# A nanobody at the surface of a MORN repeat protein

The starting design is a nanobody that rests all three of its CDR loops on the strands and loops of its target, a MORN repeat variant from Enterobacterales.

Starting design: QVQLQESGGGLVQPGGSLRLSCAASGFTFKDYSMYWVRQAPEKGLEWVSTIMSDGSRIYYKDSVKGRFTVSRDNAKNTLYLQMNSLKPEDAAQYYCAKAKDAFPFPPIVDEEYLYRGQGTQVTVSS

Target: MELYKNSKMDTLYYNDAPACTDEPCSVSISNGIIEVSYIRDGERIKYVGPERSTGHFELTGNDGRNSKATLHRFTDGKVLVGKWMYDNYRGLWHIALNK

Predicted complex (target, then binder):
Amino acid sequence: MELYKNSKMDTLYYNDAPACTDEPCSVSISNGIIEVSYIRDGERIKYVGPERSTGHFELTGNDGRNSKATLHRFTDGKVLVGKWMYDNYRGLWHIALNK
Amino acid sequence: QVQLQESGGGLVQPGGSLRLSCAASGFTFKDYSMYWVRQAPEKGLEWVSTIMSDGSRIYYKDSVKGRFTVSRDNAKNTLYLQMNSLKPEDAAQYYCAKAKDAFPFPPIVDEEYLYRGQGTQVTVSS
């Protein structure tokens, strides 16, 4: 089990919105399943899904919308990066893993 | 029931200042991020600013950064927007808003995703 409860998430938007940087999040990886979670608007949001192949994760969100993410872990294992989708919104997550 | 009531709008000359207030009720204000959005005539809804629940992180649209300051008083359930160095392009109906769902932030421009008040009018005239 890997647990990175002090991780930081940067959210980029594929529109004119400014980035949201250094937001606290928690990441766990156990038995081929990743969970990324954070608190937003008083709610705990979770994206959960399988590792499809080494360092490649496909996640589905619990935020009440059609929410998905594709995240990849680079060779050094300190960063998750990839696209997110929420309803008709699109963007990128960059997550610095930290225990 | 979420209720948001904006006040403090008015007529101001270019370069002038206004302070907007938003009284919130019907939800636990201190637990939620809050938003300022605005709508000019013949334009869509435009995101202006977001402040996180504890005030620790604040985000501004680039065109207002350095001129506008958002703040919150969680004891009074009140959101504020201090607008300085106002320009004609800032003229709009200003709304305080709370998202219905936990979105990846920002912006929130579609009405179906927001609880918002009736708004307060800001007019900038030469």

Residues are numbered sequentially along each chain, not by an antibody scheme. CDR1 meets the target's Asp41 and Gly42, CDR2 lies along its Cys20 to Glu23, and CDR3 reaches its Tyr13, Trp84, Tyr86 and Tyr89. All structures and outcomes here are computed predictions, plausible but untested by experiment.

## CDR2 and the centre of CDR3

What does Y59E + P106E do to the starting design?

Predicted affinity falls, and the pair is dropped. The binder's Tyr59 and Pro106 both rest against target Cys20, with Tyr59 also hydrogen-bonding to target Glu23. The variant has no reliable pose, but two glutamates may be poor substitutes for rings near an acidic stretch.

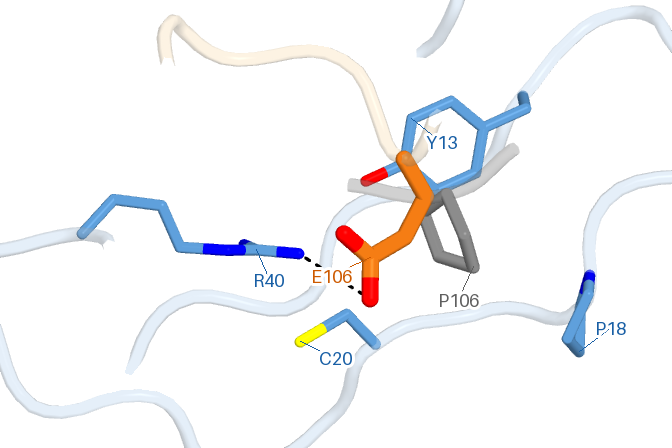
P106E beside target Tyr13, Pro18, Cys20 and Arg40, with the old side chain gray, the new one orange and target residues blue. The close-ups each come from a single predicted structure, whose polar contacts are dashed; some don't hold up in repeat predictions, and the text doesn't count them.

How does A102Y + P106E fare?

This pair is also expected to reduce affinity. The binder's Ala102 only grazes the target around Arg40 and Glu43, while Pro106 lies against target Tyr13 and Cys20. The variant cannot be placed with confidence. P106E is common to both setbacks, though neither isolates it.

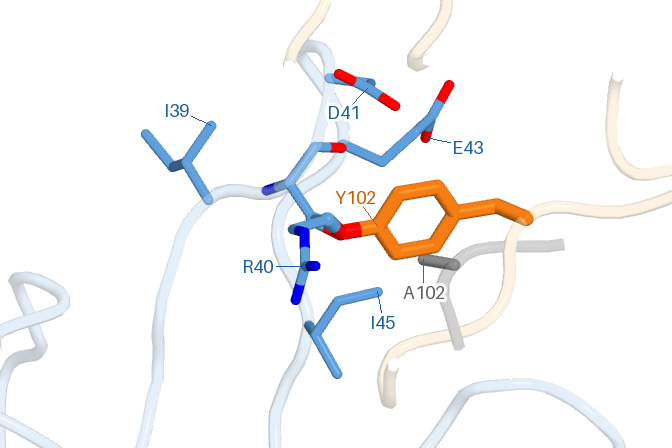
A102Y near target Arg40, Asp41, Glu43 and Ile45.

What comes of P107W?

Predicted affinity holds steady, so the starting design remains the current lead. Proline contacts target Ala17, and tryptophan adds Tyr13, Pro18 and Cys20. Losses elsewhere may cancel that gain, including the hydrogen bond from the binder's Phe105 backbone to target Tyr13.

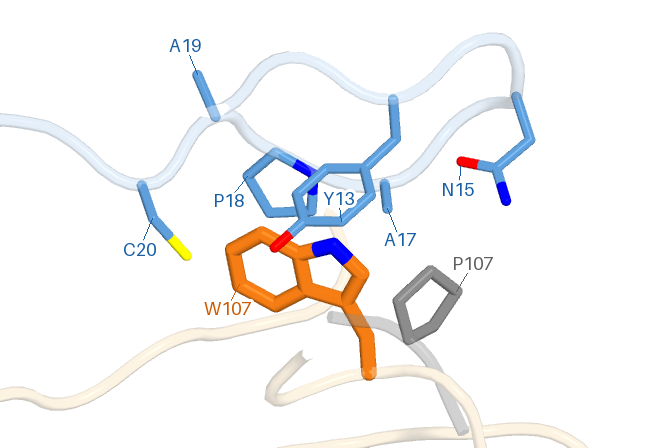
P107W with target Tyr13, Ala17, Pro18 and Cys20.

What happens with M52R?

The modelled interface improves, and this becomes the current lead. Methionine lies against target Arg40, whereas arginine forms a salt bridge with target Glu23. That pairing probably outweighs the cost of a positive charge near Arg40. The binder's Ala102 also settles against target Glu43.

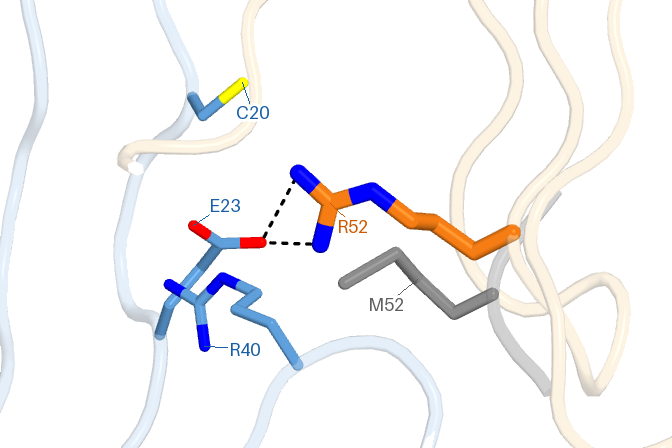
M52R beside target Cys20, Glu23 and Arg40.

## CDR3 and its neighbouring loops

Does P104E change anything?

Predicted affinity barely moves, and the replacement is left behind. Proline sits against target Trp84 and Tyr86, while glutamate only brushes the target. The contacts do not explain why losing this packing costs so little.

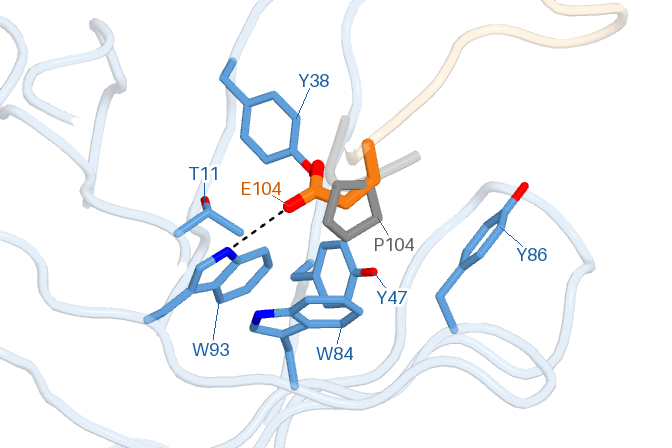
P104E among target Tyr38, Tyr47, Trp84 and Tyr86.

What is the effect of I108G?

The modelled interface is about as good as before, and the current lead stands. Isoleucine touches target Ala17, and glycine makes no lasting contact, suggesting that this bit of packing contributes little.

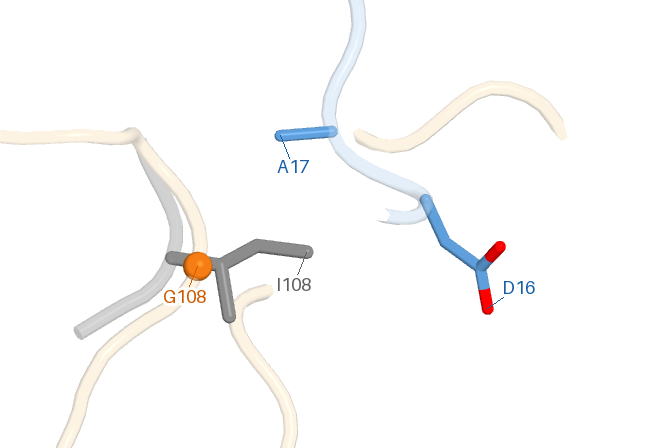
I108G near target Asp16 and Ala17.

And P104L + I108W?

No real change in affinity is expected, so neither is kept. Leucine gives up proline's contacts with target Trp84 and Tyr86, while tryptophan reaches target Asn15 and Tyr89 instead of Ala17. The binder's Asp101 gains a hydrogen bond to target Tyr86. Gains and losses may roughly balance.

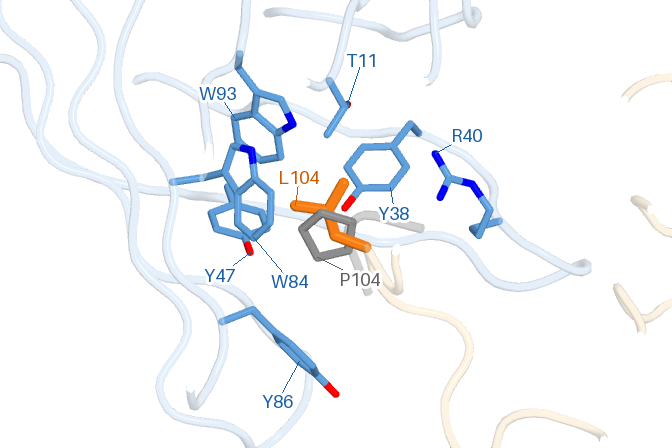
P104L among target Tyr38, Arg40, Trp84 and Tyr86.

Where does Y32P + Y59R + P106L lead?

Predicted affinity falls, and the set is discarded. In the current lead, the binder's Tyr32 lies on target Asp41, Tyr59 on target Pro18 and Cys20, and Pro106 on target Tyr13. With every loop altered and no dependable pose, no single replacement can be blamed.

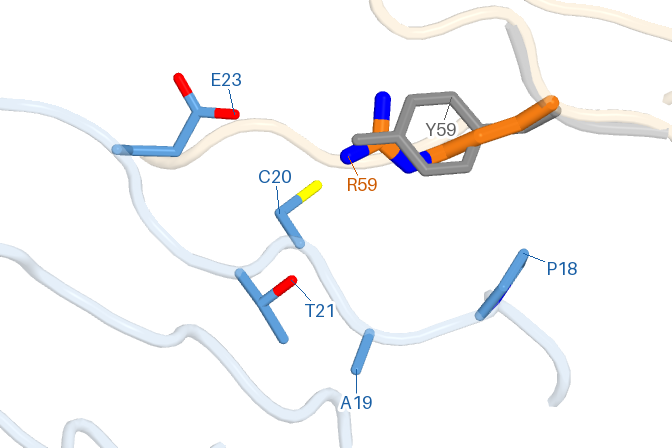
Y59R beside target Pro18, Cys20, Thr21 and Glu23.

What about P104S?

Predicted affinity stays level, leaving the current lead in place. Serine merely skims target Tyr86, where proline packs against both it and Trp84. Together with the glutamate and leucine trials, this suggests that the proline is dispensable in this arrangement of CDR3.

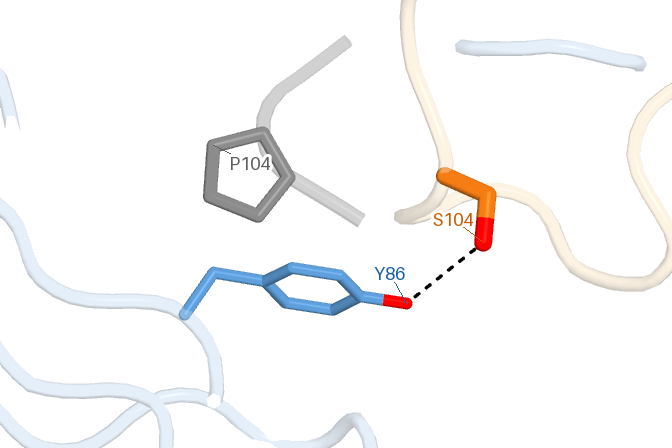
P104S near target Tyr86, with the old binder laid onto the new pose.

How does the design respond to V109M + Y113I?

The modelled interface deteriorates, and the pair is dropped. The binder's Val109 hardly reaches the target, but Tyr113 lies against target Arg65, Asp87 and Tyr89 and hydrogen-bonds to Asp87. Losing its ring and hydroxyl is the likelier cause, although the variant has no trustworthy pose to confirm it.

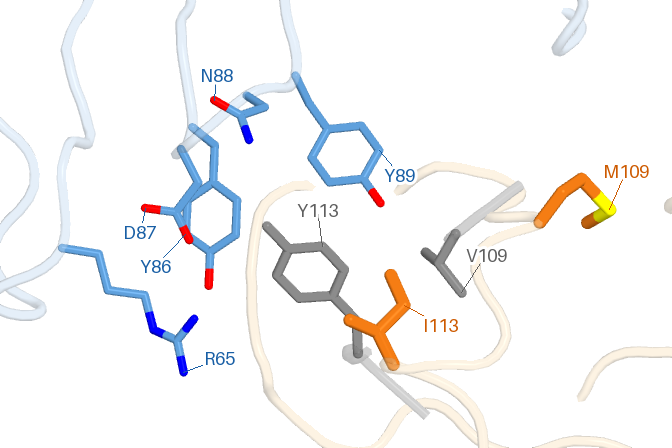
V109M + Y113I near target Arg65, Asp87 and Tyr89.

## The charged edges and the Tyr13 strand

What follows from R57H + D101R?

Predicted affinity rises, and both replacements join the current lead. His57 keeps arginine's hydrogen bond to the target's Asp22 backbone, loses the one to Thr21, and packs against Asp22 and Glu23. Arg101 gives up aspartate's salt bridge with target Arg65, yet packs against it and hydrogen-bonds to target Tyr86. Better packing may offset the like charges, but either replacement could be responsible.

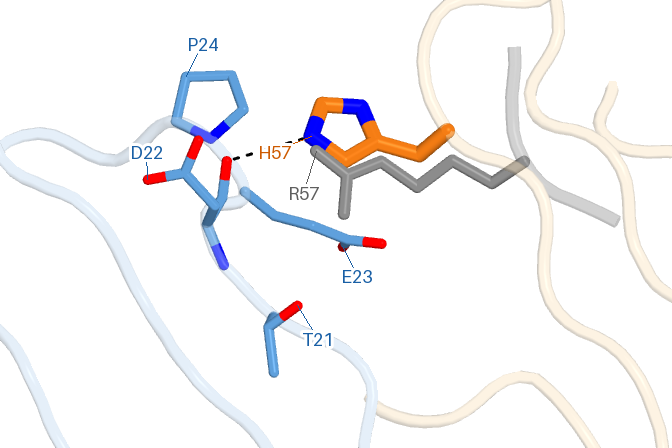
R57H along target Thr21, Asp22, Glu23 and Pro24.

What does P107I bring?

It is expected to reduce affinity and is set aside. Isoleucine keeps proline's contacts with target Tyr13 and Ala17 and adds Pro18 and Cys20. However, the binder's Asp31 loses its backbone hydrogen bond with target Gly42, and Pro104 leaves target Trp84. The local gain seems to cost more elsewhere.

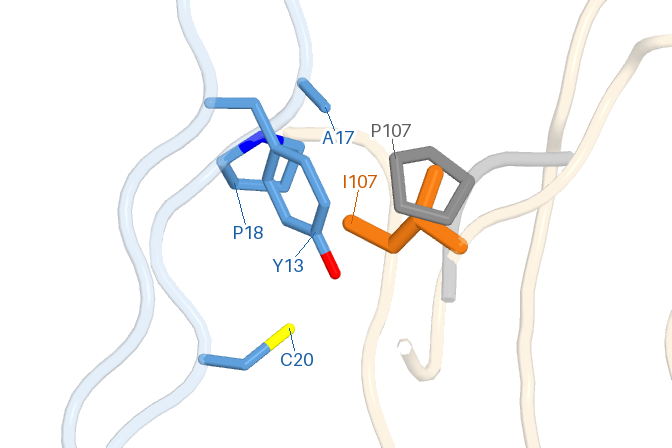
P107I with target Tyr13, Ala17, Pro18 and Cys20.

How does Y32S + P106G + P107I turn out?

The modelled interface improves greatly, making this the current lead. Ser32 largely gives up tyrosine's contact with target Asp41. Where the prolines offered only packing, the backbones of Gly106 and Ile107 now hydrogen-bond to target Thr11 and Tyr13 respectively. Ile107 also rests on target Cys20, and the binder's Phe103 gains target Tyr13 and Tyr89.

Proline is rigid and lacks a backbone NH, so removing both may let the loop settle against the strand. Since P107I alone lowers predicted affinity, the gain depends on at least one of its companions.

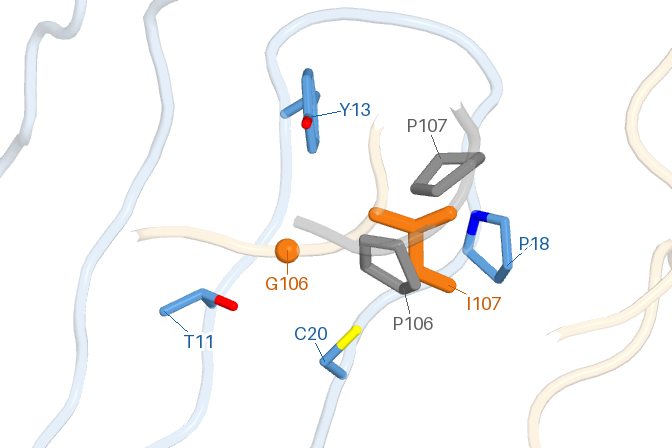
P106G + P107I near target Thr11, Tyr13 and Cys20, with the old binder laid onto the new pose.

## Around target Arg40 and Glu23

What results from F105D?

Predicted affinity falls sharply, so Phe105 stays. Its ring nestles against target Tyr47, Trp84 and Trp93. Aspartate instead forms a salt bridge with target Arg40 but approaches the like-charged Glu23, and the binder's Gly106 loses its bond to target Thr11. The ion pair apparently cannot replace the aromatic packing.

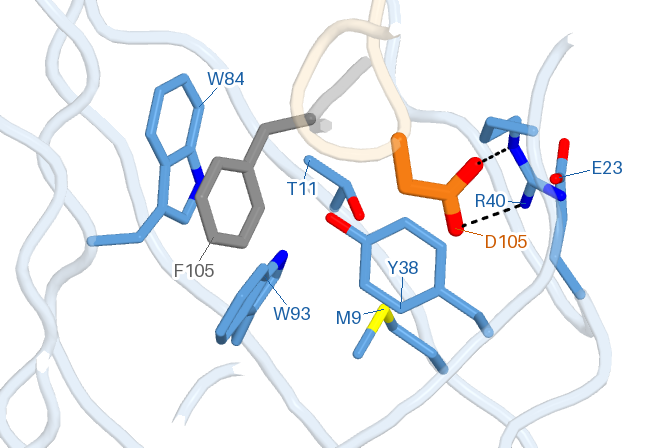
F105D among target Glu23, Arg40, Trp84 and Trp93.

How does S33H compare with the current lead?

The modelled interface deteriorates badly, and serine is retained. Ser33 hydrogen-bonds to target Asp41 through both backbone and side chain. Histidine makes neither bond and the pose shifts, perhaps because the ring does not fit in serine's place.

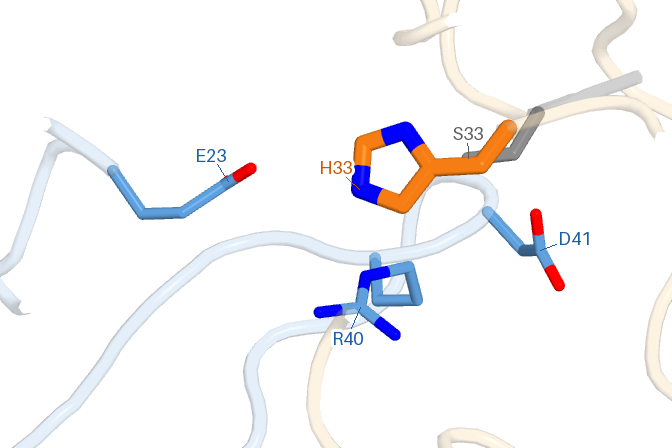
S33H beside target Glu23, Arg40 and Asp41.

Does A102S make a difference?

Predicted affinity falls, and the replacement is not kept. Alanine packs against target Arg40 and Glu43, and serine exchanges this for a hydrogen bond to the Arg40 backbone. That bond may not repay the cost of taking a hydroxyl out of water.

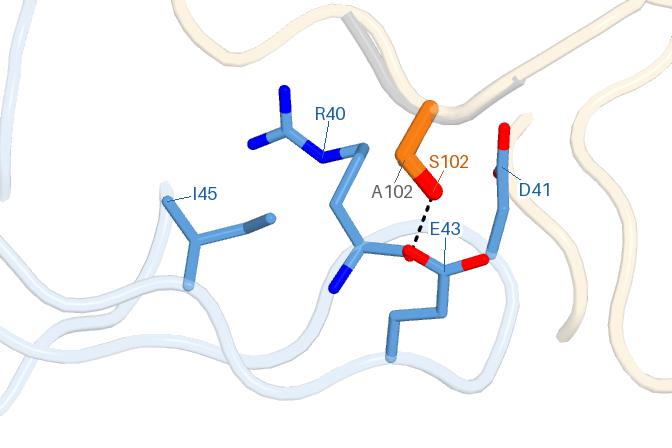
A102S near target Arg40, Asp41, Glu43 and Ile45.

What happens with S33Y?

It is expected to reduce affinity greatly, so the current lead is unchanged. Tyrosine keeps the backbone bond to target Asp41 but trades the side-chain bond for one to target Glu23. The binder's Arg52 rearranges, and His57 loses its bond to target Asp22. As with histidine, bulk here seems to disturb neighbouring contacts.

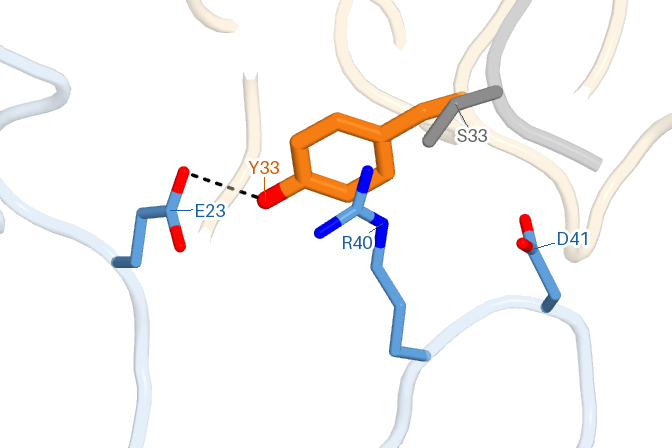
S33Y beside target Glu23, Arg40 and Asp41.

What does R52E + H57Y + Y59V do?

Predicted affinity falls steeply, and none is carried forward. Glu52 loses the salt bridge to target Glu23 and sits near the like-charged Asp41, though it bonds to that residue's backbone. Val59 loses tyrosine's contacts with target Cys20, Thr21 and Glu23. Tyr57 spreads along target Cys20 to Pro24, apparently without compensating, but the individual effects cannot be separated.

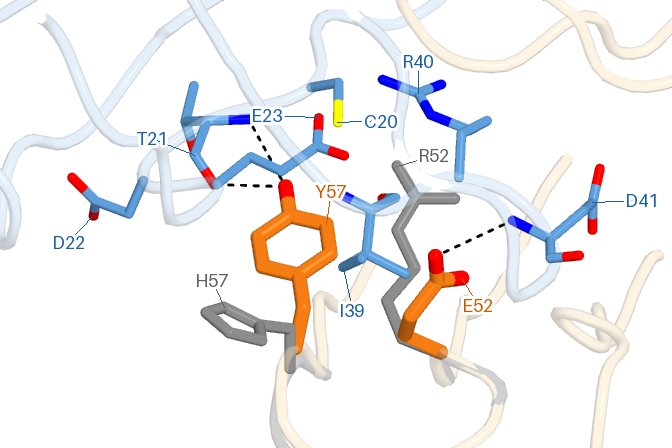
R52E + H57Y near target Thr21, Glu23, Arg40 and Asp41, with the old binder laid onto the new pose.

## The whole interface

The best design overall carries Y32S + M52R + R57H + D101R + P106G + P107I. Its interface is modelled with confidence, and its predicted affinity is far above that of the starting design.

Final design: QVQLQESGGGLVQPGGSLRLSCAASGFTFKDSSMYWVRQAPEKGLEWVSTIRSDGSHIYYKDSVKGRFTVSRDNAKNTLYLQMNSLKPEDAAQYYCAKAKRAFPFGIIVDEEYLYRGQGTQVTVSS

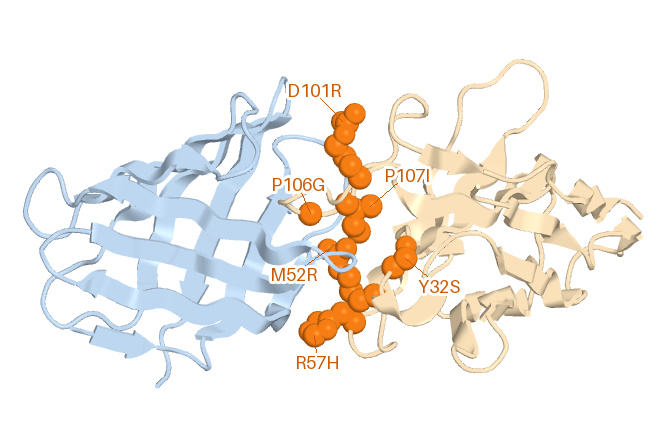
The final complex, with the target pale blue, the binder pale orange and side chains that differ from the start as orange spheres.

In the binder's CDR3, the predictions favor aromatic side chains at 103 and 105 against the target's tyrosines and tryptophans, a small nonpolar residue at 102, and a backbone at 106 and 107 that can hydrogen-bond to target Thr11 and Tyr13. In CDR2, they favor arginine at 52 facing target Glu23, supported by His57 and Tyr59. In CDR1, they favor a small hydrogen-bonding serine at 33 for target Asp41. Binder positions 104 and 108 appear tolerant, though they were varied only before the neighbouring prolines were replaced.

The predictions argue against bulky rings at binder position 33, aspartate at 105 and serine at 102. Less certainly, since these changes came in combinations, they argue against glutamate at 52 or 106 and against losing Tyr59 or Tyr113.